Designing a nanobody against an archaeal DNA-binding protein

The starting design is a nanobody that rests all three of its CDR loops on a largely helical surface of a DNA-binding protein from Archaea.

Target sequence: MTAAQDDELTRLRQQRLVEMREQMENQAISQMQEEEQAAAELQNKSNLAMAMKTVLSSEARERLARLELSRPELAEQVRQQLADLDKEGRISIPVSDLSLKKILAGLEEKKHNSSIRRI

Starting nanobody: DVQLVESGGGVVQPGGSLRLSCVASGYGVVLLEIGWYRQAPGKEREKVAHIDVFDSIKYADSAKGRFTISRDESKNTVYLQMNSLRPEDTAAYYCRAETFFKRIVYWGQGTLVTVSS

Here is the predicted structure of the unmutated complex.
């Protein structure tokens, strides 16, 4: 091996080490952001569950729990919106099962109409 | 997009009655908080009545006992029944809707109510 080839290999190795360090740092930052997001989501879910004990009647809470089994994203969106409206003083609590049933039926119709396909 | 179309306005004598309609399209009326507003010439627009998605109803003091707001889900329509009309009820009446998610506000074009002998 010539001295010029040894210098080039050393430079490539040094470049590779810098790239690996940057990659490891980026992975660590990304992983920390994911863990922070997951913790925030879990805390929000716990806060919503506690809020629903006062915002919804027990029958309405059971209905929303049944919805969560089939439509978990929709159930969470509904909980979040009810909690937001309660914070603003824009709803009468507790929300009855009849009222919740009507809202959920309206949401099902909207989603059905949005996804109507030809045939 | 939600569209609101008001109708039922007109000319009526004092003590008369009118029923205003607000027909919604593009969105289910059960998911809308809907209110009736009015604006007389030279005055600011004011709330008259509203009904939320939980069927809770509120009226302005000037409307209590004379006006009734209601929702007809089968026709996707909200009504304002106006009884015992007075000259001071003369205004353009507007329907306002607010969506349950995202809280987007929509207005109708208005319908004119004139109460005069």
């Amino acid at each position: 091996m010539t001295a010029a080839q040894d210098d080039e290999l050393t430079r490539l190795r040094q470049q590779r080490l810098v790239e690996m360090r940057e990659q490891m740092e980026n992975q660590a930052i990304s992983q920390m952001q994911e863990e922070e997001q997951a913790a925030a989501e879990l805390q929000n879910k716990s806060n919503l569950a506690m809020a629903m004990k006062t915002v919804l009647s027990s029958e309405a809470r059971e209905r929303l729990a049944r919805l969560e089994l089939s439509r978990p994203e929709l159930a969470e969106q509904v909980r979040q919106q009810l909690a937001d409206l309660d914070k603003e003083g824009r709803i009468s609590i507790p929300v009855s099962d009849l009222s919740l049933k009507k809202i959920l039926a309206g949401l099902e119709e909207k989603k059905h109409n949005s996804s109507i396909r030809r045939i | 997009d939600v569209q609101l179309v008001e109708s039922g306005g007109g000319v009526v004598q004092p003590g008369g009655s009118l029923r205003l309609s607000c027909v919604a399209s593009g969105y289910g009326v059960v998911l809308l908080e809907i209110g009736w507003y009015r604006q007389a010439p030279g005055k600011e627009r004011e709330k008259v009545a509203h009904i939320d998605v939980f069927d809770s109803i509120k009226y302005a003091d000037s409307a209590k006992g004379r006006f009734t707001i209601s929702r007809d889900e089968s026709k996707n329509t909200v009504y304002l029944q106006m009884n015992s009309l007075r000259p001071e009820d003369t205004a353009a009446y507007y329907c306002r809707a607010e969506t349950f998610f995202k809280r987007i506000v929509y207005w109708g074009q208005g319908t004119l109510v004139t109460v005069s002998s």

Every structure and every effect on binding described here comes from computer prediction, not from measurement. Residues are numbered sequentially along each chain, not by an antibody scheme.

The nanobody's L31 (CDR1), F54 (CDR2), F100 and F101 (CDR3) cover a hydrophobic patch that includes target L82, L85, I91, I103 and L107, while its Y27 leans on target K110. Salt bridges border the patch: nanobody E33 and E98 pair with target R90, nanobody D55 and E73 with target K102, and nanobody R103 with target E88. Each trial makes replacements in the current lead, the best nanobody so far, and is judged against it.

Trial 1. F100 in CDR3 lies against target Q81 and L85, and its backbone hydrogen-bonds to Q81. What does F100V do? Result: It is predicted to weaken binding greatly and is dropped. No reliable pose emerges. Valine is hydrophobic too, but probably too short to fill the space the ring occupies.

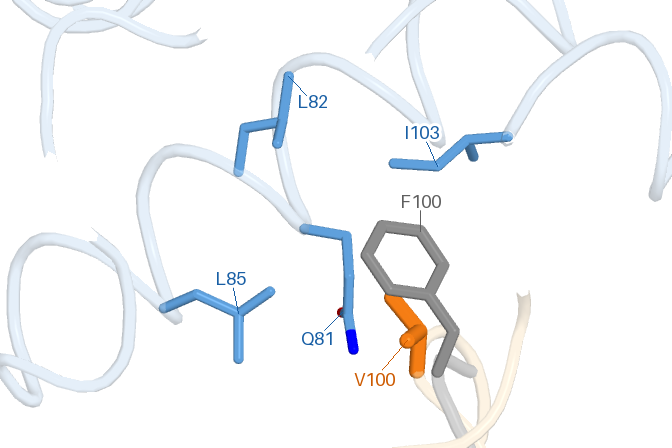
F100V beside target Q81, L82, L85 and I103, with the old side chain gray, the new one orange and target residues blue. In every panel, a dashed line is a polar contact in that particular model; the text goes by what most predictions agree on, which may be fewer bonds.

Trial 2. V30 in CDR1 grazes target K102 and G106, and D52 in CDR2 grazes target R90. What comes of enlarging both with V30H and D52W? Result: Predicted binding is about unchanged, so the current lead stays. H30 reaches target L107 and W52 lies against R90, but nanobody L31 loses its contacts. The gains and losses may cancel.

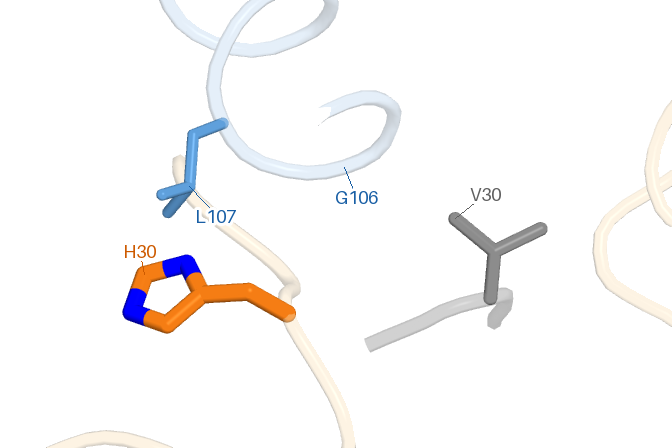
V30H near target G106 and L107, with the old nanobody laid onto the new pose.

Trial 3. F54 in CDR2 nestles among target L82, L85, I91, V95 and I103, while R103 in CDR3 pairs with target E88. How do F54Y and R103S fare? Result: The variant is predicted to bind much more weakly and is discarded. Its placement is uncertain. A hydroxyl in an oily site, the loss of a salt bridge, or both could be responsible.

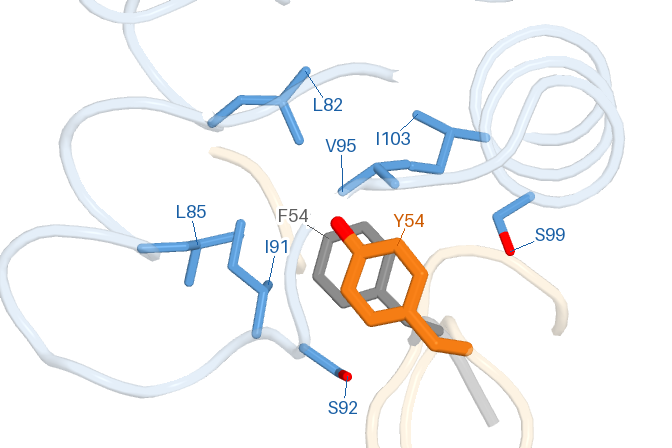
F54Y among target L82, L85, I91, V95 and I103.

Trial 4. L31 in CDR1 rests on target I103, G106 and L107. What happens with the aromatic replacement L31F? Result: It is predicted to strengthen binding greatly, and the variant becomes the current lead. F31 itself has no lasting target contact, but nanobody L32 now meets target L85 and F100 reaches target L82. Meanwhile Y27 leaves target K110, and F54 leaves target L85. The benefit seems indirect, perhaps a resettling of the loops.

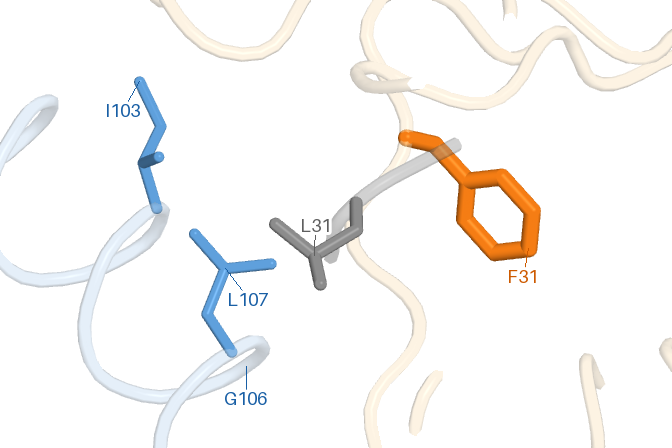
L31F with target I103, G106 and L107.

Trial 5. F54 now touches target L82, I91 and V95. What follows when F54I trades its ring for a branched chain? Result: This variant is predicted to bind much worse, and the current lead is kept. No dependable pose is found. Isoleucine preserves the hydrophobic character, so the difficulty may be how its shape fits with the loops as they stand.

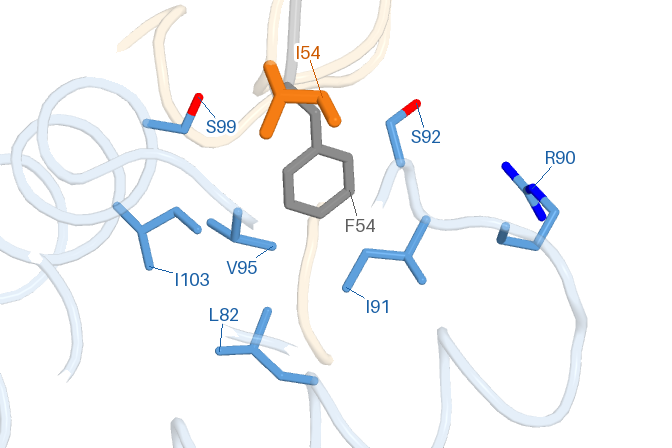
F54I laid onto the earlier pose, near target L82, I91, V95 and I103.

Trial 6. F31 has no steady partner, and F54 sits against target L82, I91 and V95. What if F31L and F54I come together? Result: The pair is predicted to destabilize the complex greatly and is set aside. L31 regains target I103, G106 and L107, while I54 touches I91, S92, V95 and S99 but misses L82. Nanobody L32 also leaves target L85, so poorer coverage of these leucines may contribute.

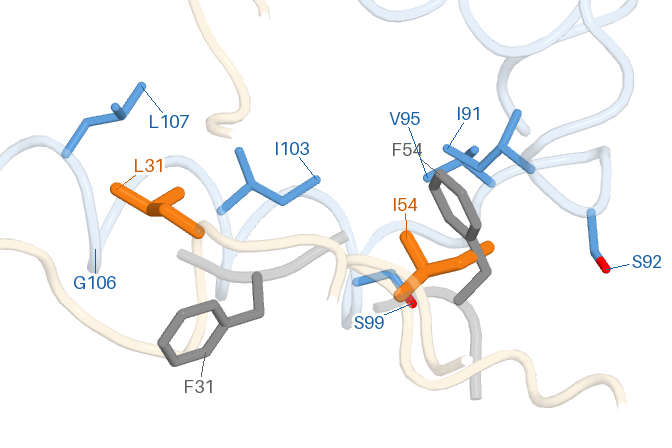
F54I and F31L with target I91, S92, V95, S99, I103, G106 and L107.

Trial 7. S56 in CDR2 brushes target S92, and R103 bridges to target E88 while lying near the positive target R90. What do S56A and R103N do? Result: They are predicted to weaken binding sharply, and neither is kept. The pose is unresolved. Asparagine would ease repulsion from R90 but give up the salt bridge, which may matter more, although S56A could share the blame.

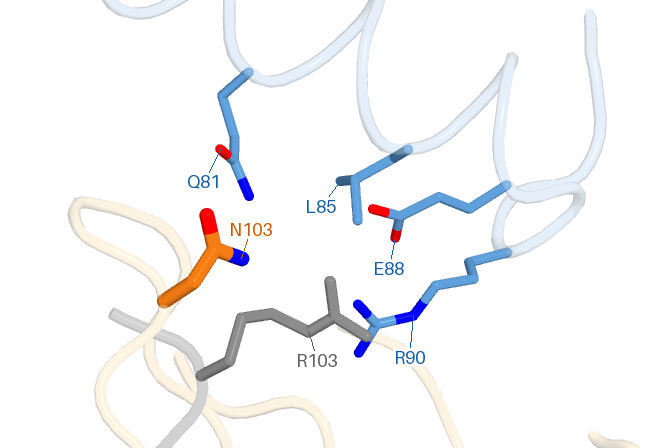
R103N with target Q81, L85, E88 and R90.

Trial 8. Neither F31 nor I104 in CDR3 holds a steady contact, whereas F54 meets target L82, I91 and V95. How does the combination F31L, F54I and I104T behave? Result: It is predicted to bind far more weakly, leaving the current lead in place. L31 and I54 find the same partners as in trial 6, and T104 finds none. Nanobody L32 and V53 lose target L85 and I103, respectively, which suggests looser hydrophobic packing.

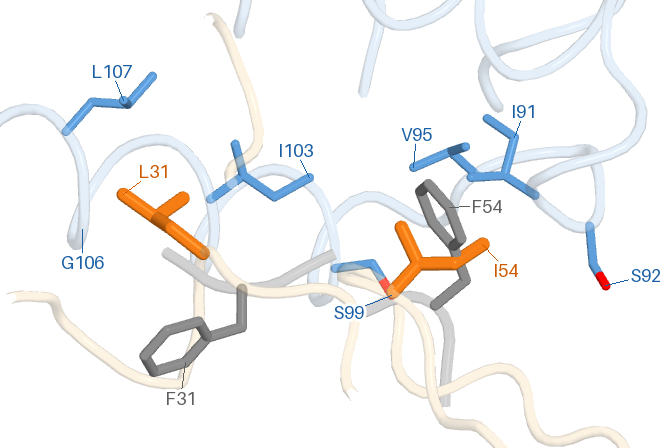
F54I and F31L beside target I91, V95, I103 and L107.

Trial 9. In CDR3, E98 pairs with target R90, F100 covers target Q81, L82, L85 and I103, and R103 pairs with target E88. What is the effect of E98D, F100N and R103N? Result: The set is predicted to destabilize the complex severely and is dropped. No clear pose remains. The shorter polar side chains plausibly sacrifice both charge pairing and hydrophobic burial.

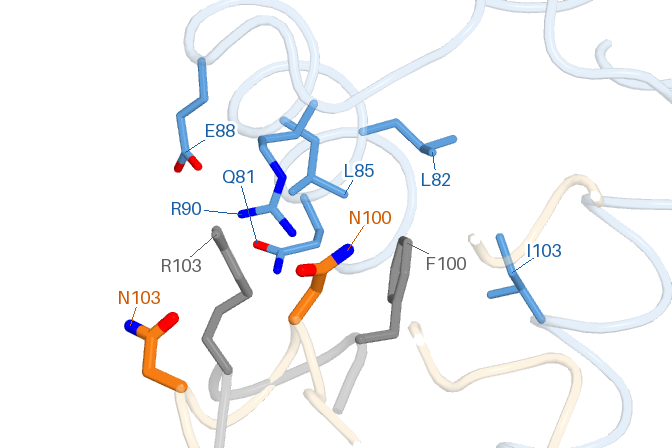
F100N and R103N laid onto the earlier pose, with target Q81, L85, E88 and R90.

Trial 10. Nanobody R103 sits between attraction to target E88 and repulsion from target R90. What does R103S do alone? Result: The variant is predicted to bind much worse, so arginine stays. The complex has no trustworthy pose. This isolates position 103 and suggests that the salt bridge is worth more than the nearby like charge costs.

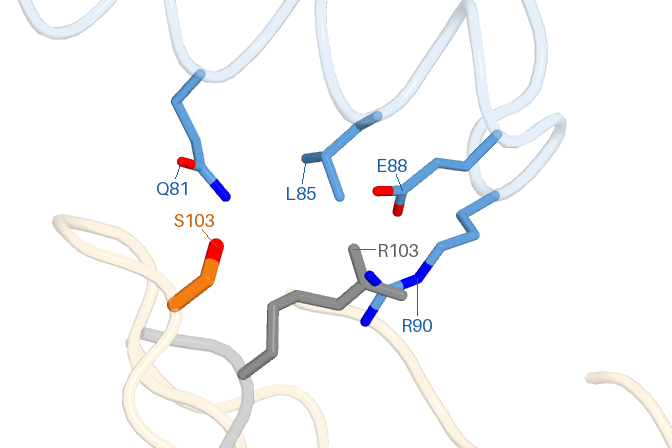
R103S with target Q81, L85, E88 and R90.

Trial 11. V30 touches target I103, E98 bridges to target R90, and F100 spans target Q81, L82, L85 and I103. How do the hydrophobic replacements V30M, E98F and F100I fare? Result: Together they are predicted to weaken binding greatly and are discarded. No settled pose appears. Added hydrophobicity apparently does not make up for a lost charge pair and altered shape, though the individual effects are unknown.

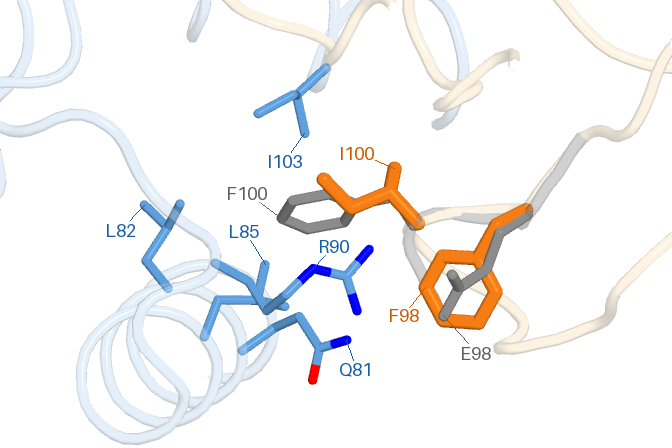
F100I and E98F laid onto the earlier pose, with target Q81, L82, L85, R90 and I103.

Trial 12. G28 in CDR1 skims target G106, E109 and K110, and D55 in CDR2 pairs with target K102. What comes of G28T and D55Y? Result: The variant is predicted to bind more weakly and is not kept. T28 meets target E109 and hydrogen-bonds to N113, while Y55 lies along K102. However, that lysine loses its salt bridges to nanobody D55 and E73, which probably outweighs the additions.

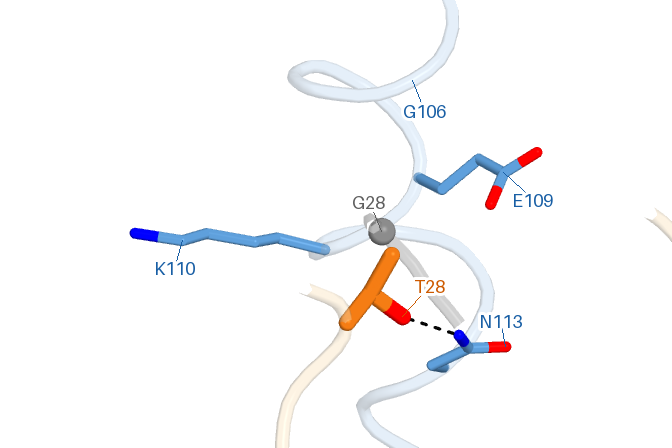
G28T with target G106, E109, K110 and N113.

Trial 13. Y27 in CDR1 has no steady target contact, and F54 rests on target L82, I91 and V95. What happens with Y27L and F54I? Result: The pair is predicted to strengthen binding, and both enter the current lead. L27 only grazes target N113, I54 contacts target I91, S92, V95 and S99, and F101 gains target L74. Only Y27L separates this variant from trial 5, so it accounts for the reversal. Its sparse contacts do not explain why.

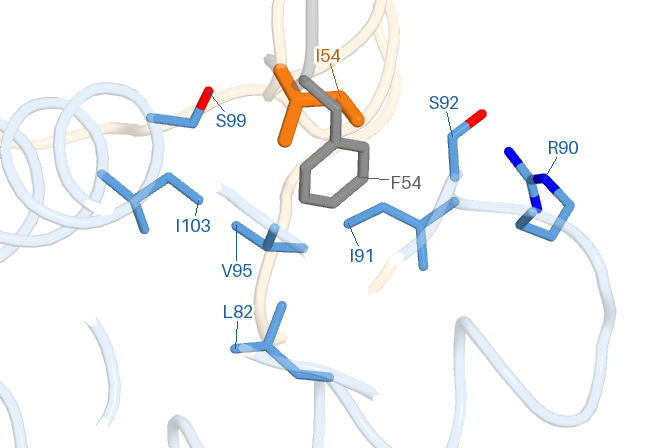
F54I with target L82, I91, S92, V95 and S99.

Trial 14. F101 in CDR3 lies across target L74, Q77, V78, Q81 and L107, while F31 and I104 lack steady partners. What do F31L, F101L and I104T do? Result: The variant is predicted to bind more tightly and becomes the current lead. The pose shifts, and L31 reaches target I119. L101 keeps target Q77 and L107 and adds a backbone hydrogen bond to Q81, which nanobody R103 now also hydrogen-bonds. T104 has no steady contact. A smaller residue at 101 may let CDR3 settle closer, but no replacement can be credited alone.

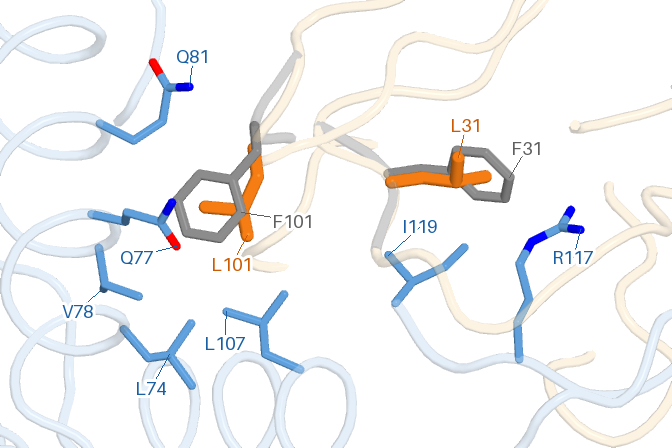
F101L and F31L with target L74, Q77, Q81, L107 and I119.

Trial 15. L27 brushes target N113, I116 and R117, D55 pairs with target K102, and F100 covers target Q81, L82, L85, I103 and L107. How do L27N, D55Y and F100S fare? Result: They are predicted to destabilize the complex greatly, and the current lead stands. The nanobody cannot be placed reliably. Serine would leave the hydrophobic patch uncovered and tyrosine would remove a charge pair, both plausible costs.

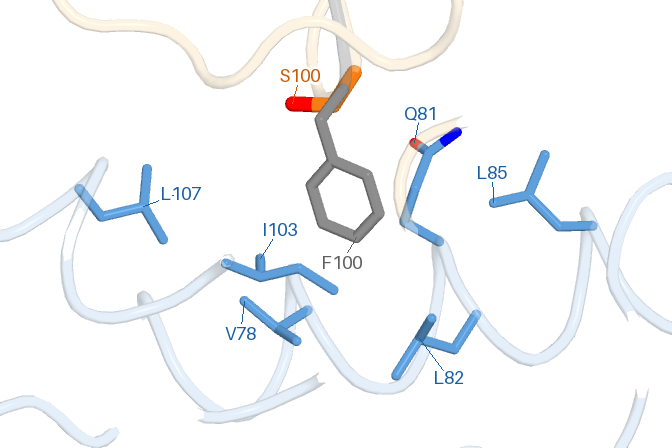
F100S with target Q81, L82, L85, I103 and L107.

Trial 16. L27 lightly touches target N113, I116 and R117, I54 meets target I91, S92 and S99, and T99 in CDR3 has no steady partner. What follows from L27Y, I54F and T99V? Result: The variant is predicted to bind far worse and is dropped. F54 adds target L82, V95 and I103, but the pose moves: nanobody V30 loses target G106 and L107, and L32 loses target L85. Displacement of CDR1 may outweigh the ring's extra packing.

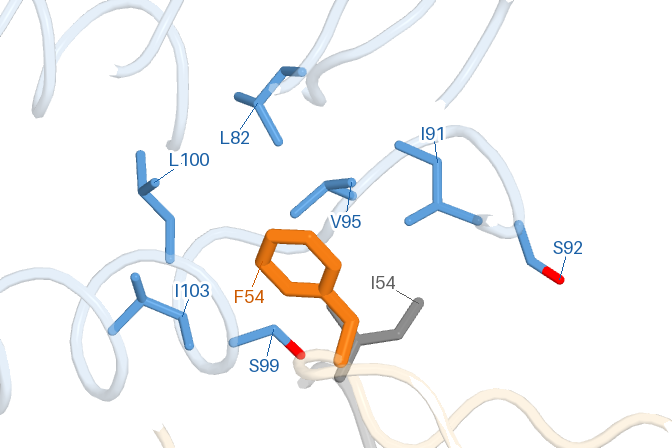
I54F with target L82, I91, V95, S99 and I103.

Trial 17. In CDR1, V29 grazes target R118 and L31 rests on target I119, while V53 in CDR2 touches target I103. What is the effect of V29S, L31Y and V53M? Result: They are predicted to weaken binding and are set aside. In a shifted pose, M53 keeps target I103, but S29 and Y31 hold no steady contact and I54 loses target I91. Reduced hydrophobic packing is a likely cause.

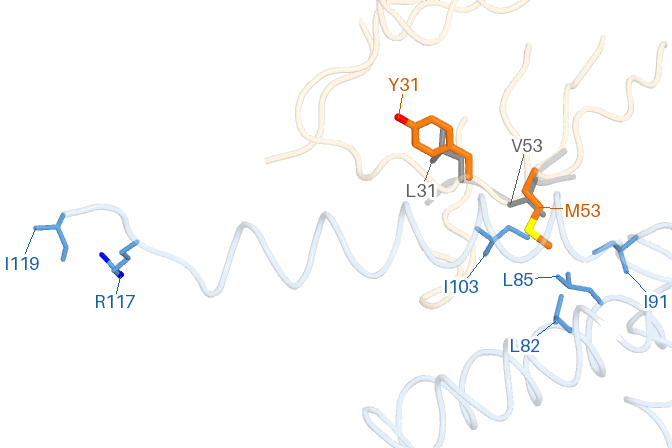
V53M and L31Y with target I91, I103, R117 and I119.

Trial 18. L27 makes only glancing contact with target N113, I116 and R117. What does L27Y do alone? Result: It is predicted to weaken binding greatly, so leucine stays. Y27 finds no steady partner and the pose shifts. As in trial 16, V30 trades target G106 and L107 for K102, and L32 loses target L85. Position 27 therefore seems to act by shaping how CDR1 sits.

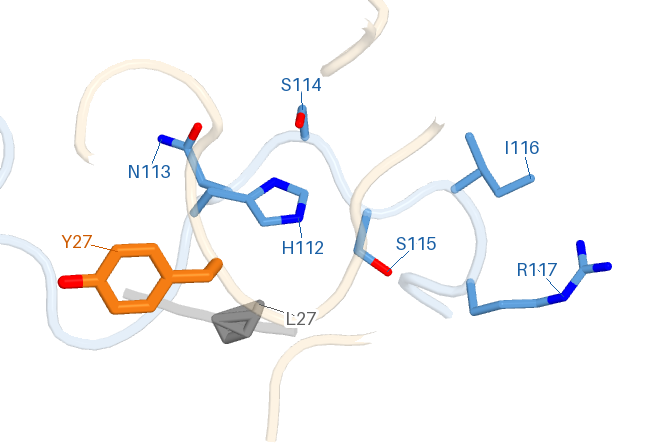
L27Y with target H112 through R117.

Trial 19. L27 skims target N113, I116 and R117, V53 touches target I103, and F100 covers target Q81, L82, L85, I103 and L107. What happens with L27K, V53L and F100R? Result: The variant is predicted to bind much more weakly and is discarded. The pose shifts, with L53 still on target I103 and K27 lacking a steady partner. R100 hydrogen-bonds to target Q81 and the I103 backbone but misses L82 and L85, while V30 loses target G106 and L107. The polar bonds probably cannot repay the lost packing.

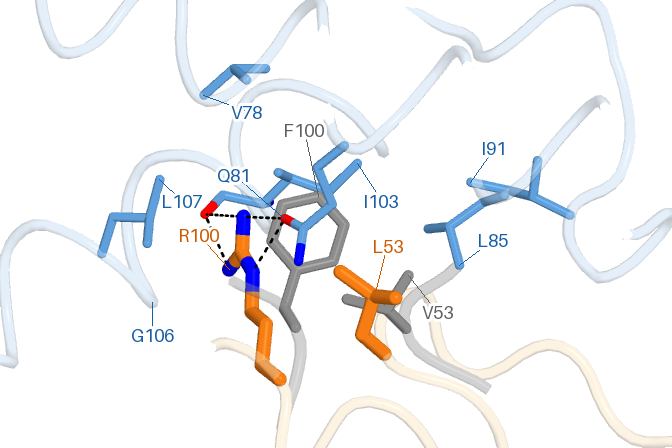
F100R and V53L with target Q81, L85, I103, G106 and L107.

The best design overall comes from trial 14 and is predicted to bind much more tightly than the start. It carries Y27L, F54I, F101L and I104T, with position 31 back at its original leucine.

Final nanobody: DVQLVESGGGVVQPGGSLRLSCVASGLGVVLLEIGWYRQAPGKEREKVAHIDVIDSIKYADSAKGRFTISRDESKNTVYLQMNSLRPEDTAAYYCRAETFLKRTVYWGQGTLVTVSS

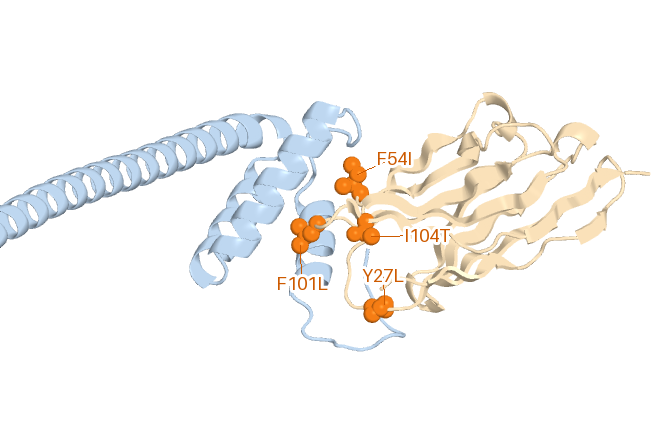
The whole final complex, with the target pale blue, the nanobody pale orange and side chains that differ from the start shown as orange spheres.

What, then, does this target want from a binder? The predictions favor a hydrophobic center bordered by charge pairs. At the center they favor phenylalanine at nanobody position 100, over target L82, L85, I103 and L107. Every variant lacking it is predicted to bind far worse, although only valine is tested alone. Aliphatic nanobody residues V30, L31, L32, V53, I54 and L101 extend the packing, and CDR3 hydrogen-bonds to target Q81.

At the border, the predictions favor arginine at nanobody position 103, facing target E88. They also support acidic residues at 33 and 98 for target R90, and at 55 and 73 for target K102. That evidence is weaker, since 55 and 98 change only in combinations and 33 and 73 never change.

Loop context matters as well. The predictions favor leucine over tyrosine at nanobody position 27 despite its scant contact, and isoleucine at 54 appears in an improved design only alongside that leucine. They argue against shrinking the ring at 100 or making it polar, against giving up the salt bridges, and against changes that pull nanobody V30 and L32 away from target L107 and L85.